# Binder substitutions at a mixed surface of an FGAM synthase-like amidotransferase

A binder at this site had to cover exposed hydrophobic side chains on a helix while accommodating the backbone groups, histidines and glutamates of nearby strands and loops. The target was an actinomycete enzyme of the phosphoribosylformylglycinamidine (FGAM) synthase-like amidotransferase family, possibly a single domain of it. All structures and binding outcomes were computed, and none was measured.

Target sequence: MLCESHLLPGALLPNAGLHFVCRDQRLRVENAETAWTSEYNEGQELVIPVKNRDGRYTADRETLIELADSGRIVARYLDLNPNGSLDDIAGICNEAGNVVGLMPHPEHAVESLTGPSTDGLGFFTSIVKRLVNA

Starting 93-residue minibinder: GSHLFSSENLKYLAKKYGGDDGEKFARFRERRKERLIELFREEGKDVSDETGDALFPIAASIILLHSDKPPVDYDKLDKRMDEIEEIFVKAVQ

Predicted complex (target, then binder):
């Protein structure tokens, strides 16, 4: 996991209910200016699957404040927090915005390939456009 | 990030599908990379080999990260890659 490799701050702990979580989860895009989110609009609401047992994001208070103040919270859970992640955090990025850690699985929300929606596609097309047009 | 779609993702996919079949996966990777570079060139985008190395794991991850078990049907994988690669080419303006 990227947090454990020191690329991103914080840690993922067992889900608050100590259960495997598997659901189609609503998210809000909090930062649409990262390398992985530029295809979205800030505030855009997505439906993307969550499938994990250890998805509870945690960090110390100073880190949470820093993430929020610097625009490094990329997505938050809407309506329901499926795992107990602090501040409803579903994904964060590094300072440069080129590394994103996301607990939901956007690869499971890609059009006719499978999944509940195509809302996850923008994560992939965002980086593709950046790489090709660089 | 990059966390999901860099050389780390390629290593993960190679481990998941590469075991005794590593050579088949390597050939699949090479032809899909070359195809993706060719597709972008047809649309006037000069994609380097280095960029192609970065694009392949991004495309492959959509298909391979959540499969129940490694498939051995590379013809089916090639068809699914055709679909993803077309989406990628359309997305680039």
């Amino acid at each position: 996991m990227l947090c454990e490799s020191h690329l991103l701050p914080g840690a993922l702990l067992p889900n608050a209910g100590l259960h495997f979580v598997c659901r189609d989860q609503r998210l809000r895009v909090e930062n649409a200016e990262t390398a992985w989110t530029s295809e979205y609009n800030e505030g855009q609401e997505l439906v993307i699957p969550v499938k994990n047992r250890d998805g509870r994001y945690t960090a110390d208070r100073e880190t949470l404040i820093e993430l929020a103040d610097s625009g490094r919270i990329v997505a938050r859970y809407l309506d329901l927090n499926p795992n107990g992640s602090l501040d409803d955090i579903a994904g964060i990025c590094n300072e440069a915005g080129n590394v994103v850690g996301l607990m939901p699985h956007p690869e499971h929300a890609v059009e006719s390939l499978t999944g509940p929606s195509t809302d996850g596609l923008g994560f992939f097309t965002s980086i593709v456009k950046r790489l090709v047009n660089a | 990030g990059s966390h999901l779609f860099s050389s780390e993702n390629l290593k993960y996919l190679a481990k998941k599908y590469g075991g005794d079949d590593g050579e088949k996966f390597a050939r699949f990777r090479e032809r899909r990379k070359e195809r993706l570079i060719e597709l972008f060139r047809e649309e006037g985008k000069d994609v380097s080999d280095e960029t192609g190395d970065a694009l392949f794991p991004i495309a492959a991850s959509i298909i391979l990260l959540h499969s129940d078990k490694p498939p051995v049907d590379y013809d089916k994988l090639d068809k699914r890659m055709d679909e993803i690669e077309e989406i990628f080419v359309k997305a680039v303006q």

In the starting model, binder helices 3 and 4 lay against the target helix spanning Leu121 to Asn133, and the binder's N-terminal loop reached target Trp36 and Asn98. Each trial made substitutions in the reference, meaning the best binder so far, and was compared with it.

## The N-terminal loop and helical contacts

Trial 1 modified the binder through Ser2Gly, Phe5Leu and Gly22Ala, and its predicted affinity held steady. Ser2 had formed a backbone hydrogen bond with target Asn98, which glycine only grazed. Leu5 kept the phenylalanine's contacts with target Trp36 and Phe124, suggesting that another hydrophobic residue could serve in this pose. Position 22, in helix 2, stayed off the interface. The starting design remained the reference.

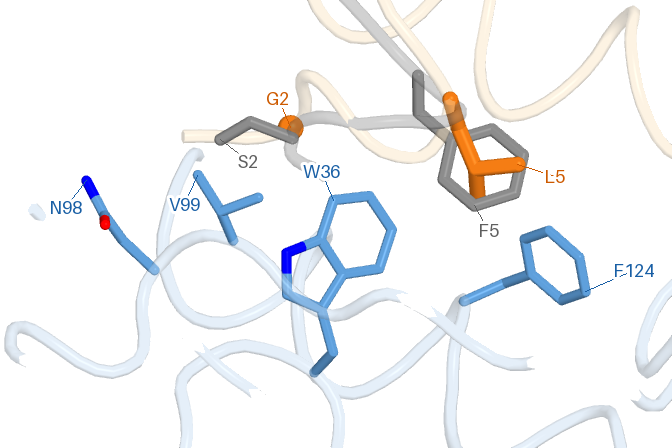
Phe5Leu and Ser2Gly near target Trp36, Asn98, Val99 and Phe124, with old side chains gray, new ones orange and target residues blue. These views use one predicted model apiece and draw its polar contacts as dashes; the text follows the consensus of the predictions, so the two can differ.

Trial 2, Ser2Val with Lys45Ser and Phe88Asn, was a large predicted regression. No reliable binding arrangement emerged, so new contacts could not be assigned. In the reference, loop residue Lys45 touched target Val132 and hydrogen-bonded to Asn133, while Phe88 in helix 4 covered target Phe124 and Val128. Shorter, polar replacements plausibly weakened both patches, although no substitution was tested separately.

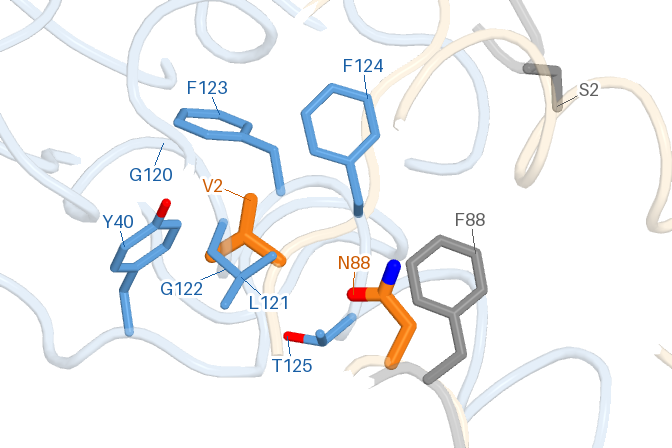
Ser2Val and Phe88Asn, with the variant laid onto the earlier pose, shown with target Tyr40 and Gly120 through Thr125.

## The polar rim and the adjoining strand

In trial 3, predicted affinity following His66Gln increased. The histidine, in helix 3, had lain against target His108 and hydrogen-bonded to it. Glutamine contacted both target Glu107 and His108, and hydrogen-bonded to the Glu107 backbone. The binder also repositioned: its Ile62 left target Val110, and its His3 gained hydrogen bonds to target His105 and Glu107. The flexible amide may have suited this rim better than a ring, favoring the new placement. This variant became the reference.

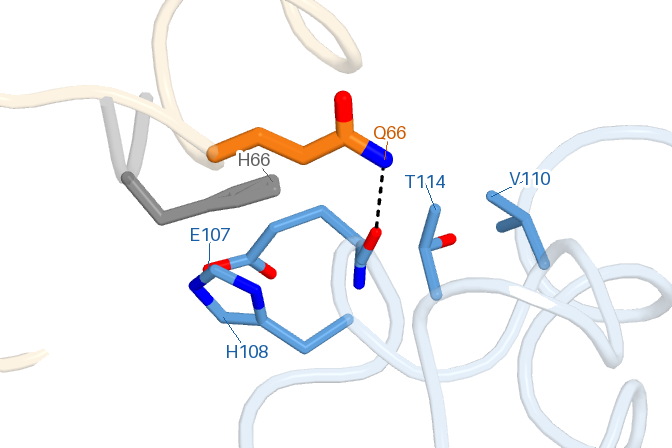
His66Gln beside target Glu107, His108, Val110 and Thr114.

Trial 4 introduced Phe5Glu, and predicted affinity fell. In the new pose, Phe5 nestled among target Trp36, Val100, Leu102, Pro106, Phe123 and Phe124, with hydrogen bonds involving its backbone to Trp36 and Val100. Glutamate merely brushed target Val99 and Val100, and binder His3 lost its bonds to target Leu102 and His105. Burying a carboxylate in so hydrophobic a pocket is costly, which probably dislodged the loop.

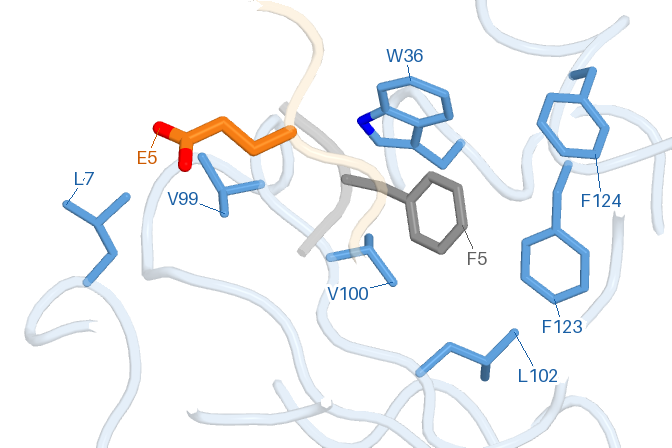
Phe5Glu with target Trp36, Val99, Val100, Leu102, Phe123 and Phe124.

Trial 5, combining Gly1Arg, Ala54Ile and Leu65Phe, fell far below the reference in predicted affinity. The terminal residue traded a marginal contact with target His105 for one with Asn98. In helix 3, Ile54 met target Leu131 as alanine had, but Phe65 only skimmed target Glu107 and His108, where leucine had rested against Glu107. The binder moved, and its His3 lost bonds to target Leu102 and His105. Added bulk may have been responsible, but its source was not isolated.

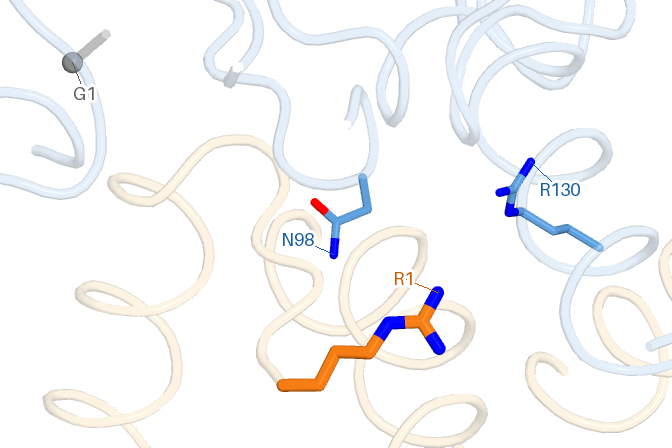
Gly1Arg with target Asn98 and Arg130, the old binder laid onto the new pose.

## Helices 3 and 4 along the target helix

In trial 6, predicted affinity after Phe88Tyr decreased. Phenylalanine had rested on target Val128, whereas tyrosine also reached Phe124 and Thr125. The wider contact did not explain the decline. One possibility is that the added hydroxyl gave up water without finding a compensating hydrogen bond on this largely nonpolar surface.

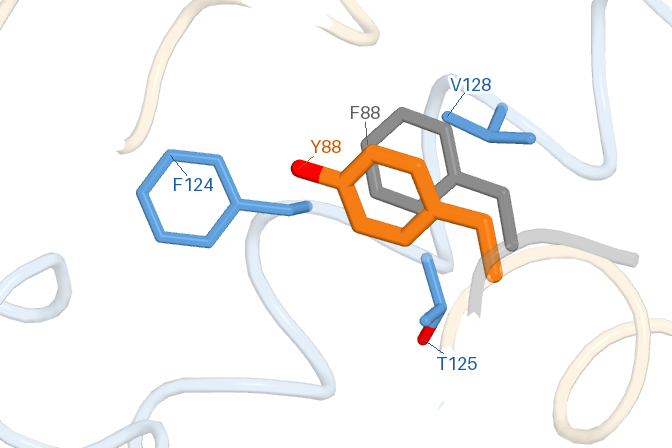
Phe88Tyr against target Phe124, Thr125 and Val128.

Trial 7 made Leu65Met, and predicted affinity was essentially unchanged. Methionine lay against target Glu107 just as leucine had, consistent with either aliphatic chain covering the nonpolar stem of a glutamate. The substitution was not retained at this stage.

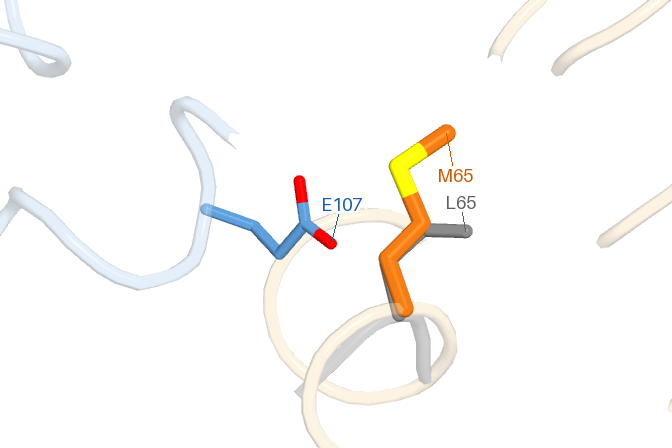
Leu65Met beside target Glu107.

Trial 8, Ile58Phe with Phe88Leu and Val92Ile, was a predicted step down. In helix 3, Phe58 added target Trp36 and Val128 to the isoleucine's partners, Phe124 and Ile127. Leu88 stayed on target Val128, while Ile92 kept target Lys129 but exchanged Val132 for Thr125 and Val128. Binder Ala91 lost its contact with target Thr125 and its backbone hydrogen bond to Lys129. Together, the altered shapes may have seated helix 4 less well.

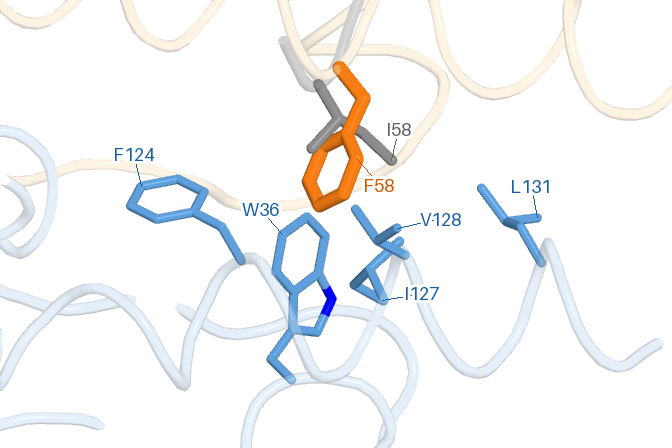
Ile58Phe among target Trp36, Phe124, Ile127, Val128 and Leu131.

In trial 9, predicted affinity with Ala54Arg was maintained. Arginine preserved the contact with target Leu131, presumably through its aliphatic stem, with the charge left in solvent. Binder Ala91 again lost its bond to target Lys129, suggesting that this loss alone did not explain the previous trial. The reference was unchanged.

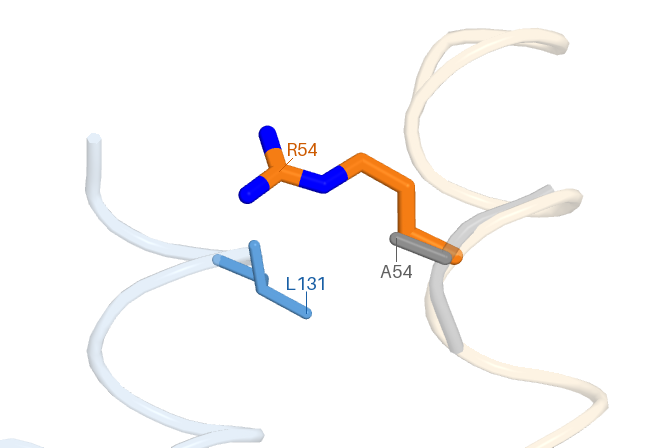
Ala54Arg beside target Leu131.

Trial 10 brought together His3Leu, Ala54Leu and Ile62Leu, and predicted affinity dropped. His3 had paired its backbone with target Leu102 and hydrogen-bonded to His105 and Glu107; leucine only leaned on target Pro106. Leu54 still met target Leu131, and Leu62 added target Glu107 to its Phe124 contact, while binder Gln66 stopped resting against Glu107. The lost hydrogen bonds at position 3 were a plausible cause, though not an isolated one.

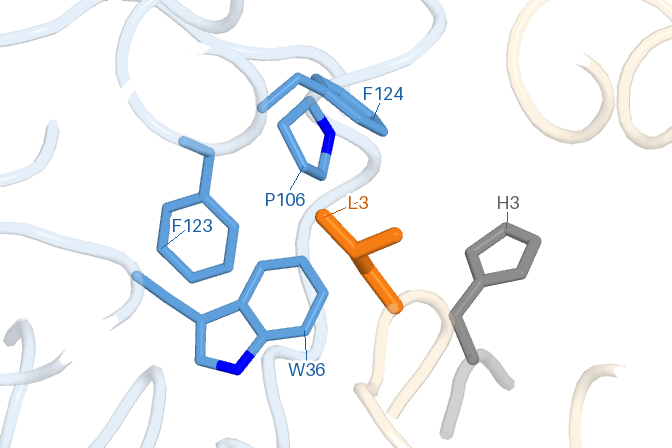
His3Leu with target Trp36, Pro106, Phe123 and Phe124, the old binder laid onto the new pose.

Trial 11, Ala91Val, ran level with the reference in predicted affinity and was not adopted. Valine kept the contact with target Thr125 and lay against Lys129 in place of the backbone hydrogen bond, while binder Lys45 left target Val132. This part of helix 4 apparently had room for a small branched residue.

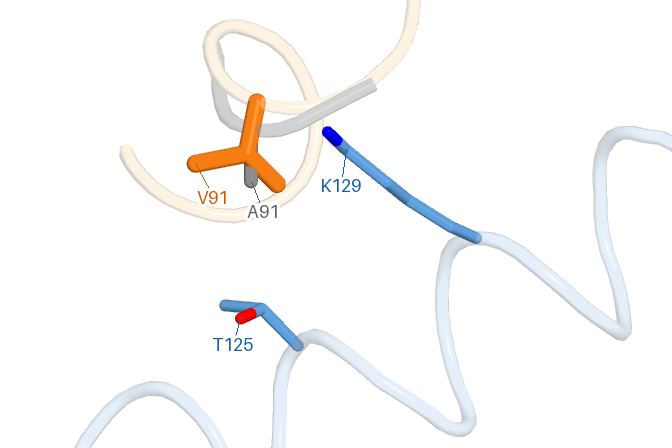
Ala91Val against target Thr125 and Lys129.

## The N-terminal segment and the end of helix 3

In trial 12, predicted affinity following His3Phe, Phe5Asn and Phe88Trp decreased sharply. Phe3 gave up the histidine's hydrogen bonds and settled against target Leu2, Leu7 and Val99. Asn5 left the pocket at target Trp36 and contacted only Val99, while Trp88 stayed on target Val128. Binder Ser2 took over the backbone pairing with target Leu102, suggesting that the loop had slipped in register. The result echoed Phe5Glu, but all three substitutions could have contributed.

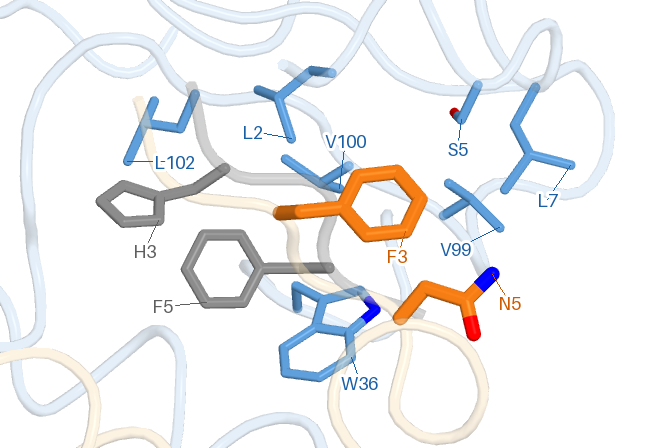
His3Phe and Phe5Asn with target Leu2, Leu7, Trp36, Val99, Val100 and Leu102.

Trial 13 applied Leu65Tyr, Gln66His and Asp75Glu, and predicted affinity declined. Tyr65 contacted target His108 instead of Glu107. The restored His66 lost the glutamine's bond to the target Glu107 backbone and only grazed Thr114, and binder His3 no longer paired with target Leu102. Position 75, in helix 4, stayed clear of the target. The result agreed with trial 3 in favoring glutamine, although tyrosine may have shared responsibility.

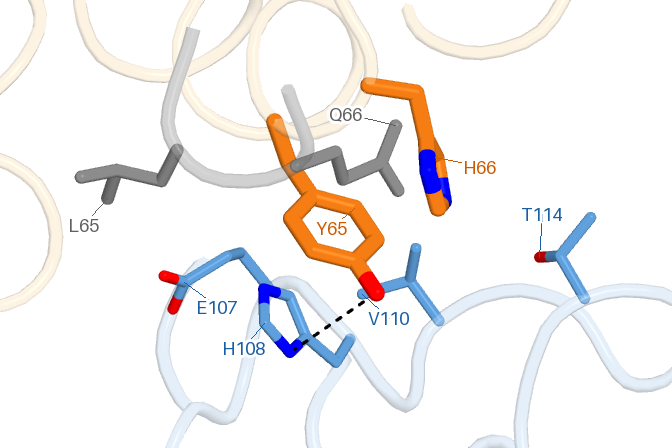
Gln66His and Leu65Tyr near target Glu107, His108, Val110 and Thr114.

Trial 14, Leu4Ile with Ser7Val and Leu65Met, was a predicted improvement. Residue 4 moved from target Val99 to Leu2. At the start of helix 1, Ser7 had only brushed target Trp36, whereas valine reached target Ile127, extending the hydrophobic coverage. Met65 stayed against target Glu107. Binder His3 left target His105 but gained a further bond to the Leu102 backbone and a contact with Met103. Since Leu65Met alone had been neutral, the N-terminal pair was the likelier source of the gain, though neither member was isolated. All three were carried forward in the new reference.

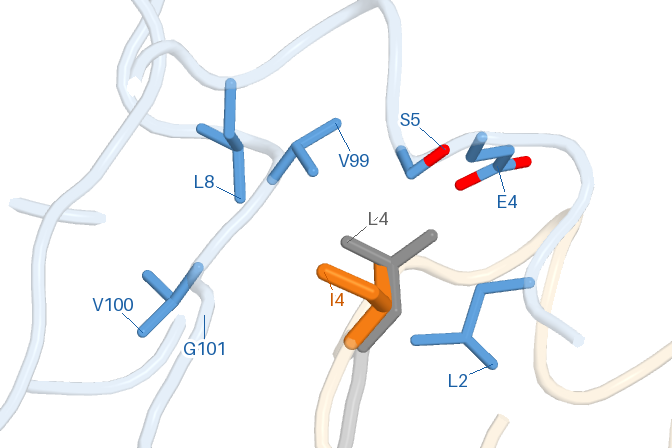
Leu4Ile near target Leu2, Leu8, Val99, Val100 and Gly101.

In trial 15, predicted affinity after Gly1Ser was maintained. Glycine had made no persistent contact, and serine only glanced against target Met1, as might be expected of a mobile terminus. Glycine was kept.

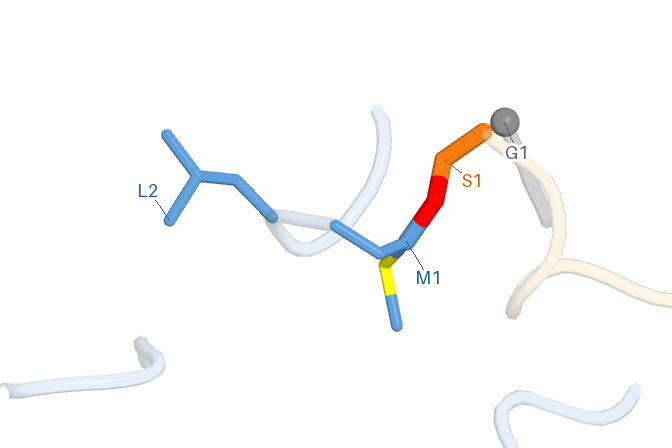
Gly1Ser near target Met1 and Leu2.

## Helix 4 near target Leu121 and Glu111

Trial 16 introduced Phe28Ile, Pro71Asn and Ile87Glu, and predicted affinity held steady. Positions 28, in helix 2, and 71, in a loop, remained off the interface. Glu87 contacted target Leu121 as isoleucine had, probably through its methylene groups. Binder His3 regained its bond to target His105 and lost its Met103 contact, suggesting that the loop had alternative arrangements of similar merit. None of the substitutions was retained.

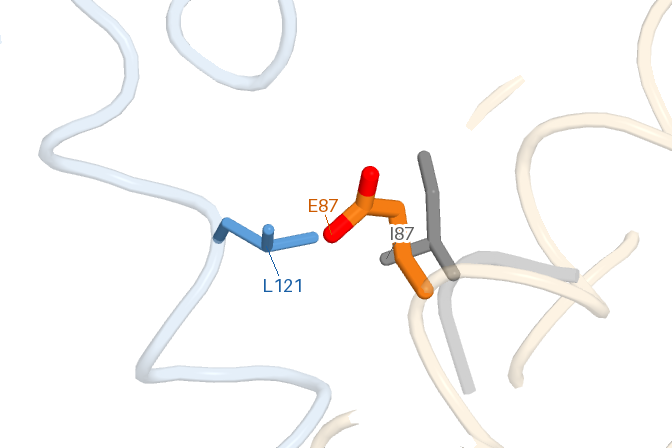
Ile87Glu beside target Leu121.

Trial 17, Glu83Lys, showed no appreciable predicted change from the reference. It removed a negative charge close to target Glu111, but lysine scarcely reached that residue, and the salt bridge from binder Arg80 to Glu111 disappeared. The two effects may have cancelled, and the reference stood.

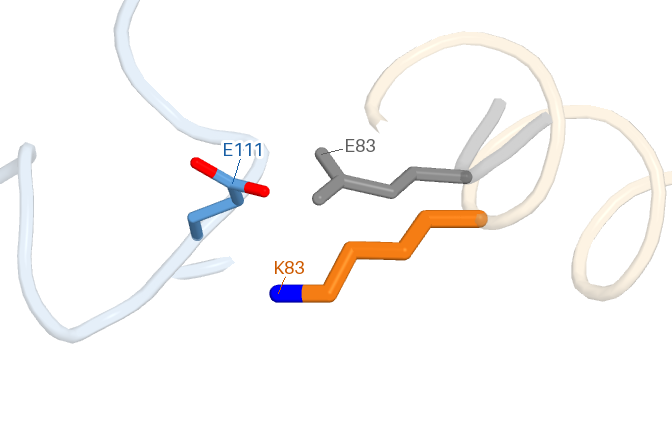
Glu83Lys near target Glu111.

## The resulting interface

The best design came from trial 14 and carried Leu4Ile, Ser7Val, Leu65Met and His66Gln. Its interface was modelled with confidence, and its predicted binding was far better than that of the starting design.

Final sequence: GSHIFSVENLKYLAKKYGGDDGEKFARFRERRKERLIELFREEGKDVSDETGDALFPIAASIILMQSDKPPVDYDKLDKRMDEIEEIFVKAVQ

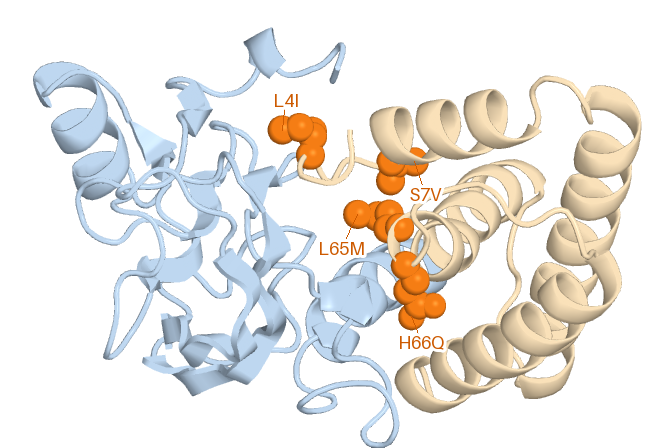
The whole final complex, with the target pale blue, the binder pale orange and side chains that differ from the start as orange spheres.

The predictions favored an N-terminal loop held along the target strand, with binder Phe5 filling the pocket at target Trp36 and binder His3 bonding to the target Leu102 backbone. Hydrophobic Ile4 and Val7 were favored as part of a combination. At the polar rim, the preference was for glutamine at binder position 66, bonded to the target Glu107 backbone, beside leucine or methionine at 65.

Along the target helix, the favored binder presented nonpolar Phe40, Val47, Leu55, Ile58, Ile62, Phe88 and Val92 to a stripe running from target Phe124 to Val132. Several of these were never varied, so their role rested on modelled contacts alone. Binder positions 54, 83, 87 and 91 tolerated the particular changes described without predicted gain.

The predictions argued most directly against glutamate at binder position 5 and tyrosine at 88. Less certainly, because they appeared only in combinations, they disfavored asparagine at 5, hydrophobic replacements of His3, aromatic residues at 65 and the other replacements tried for Phe88.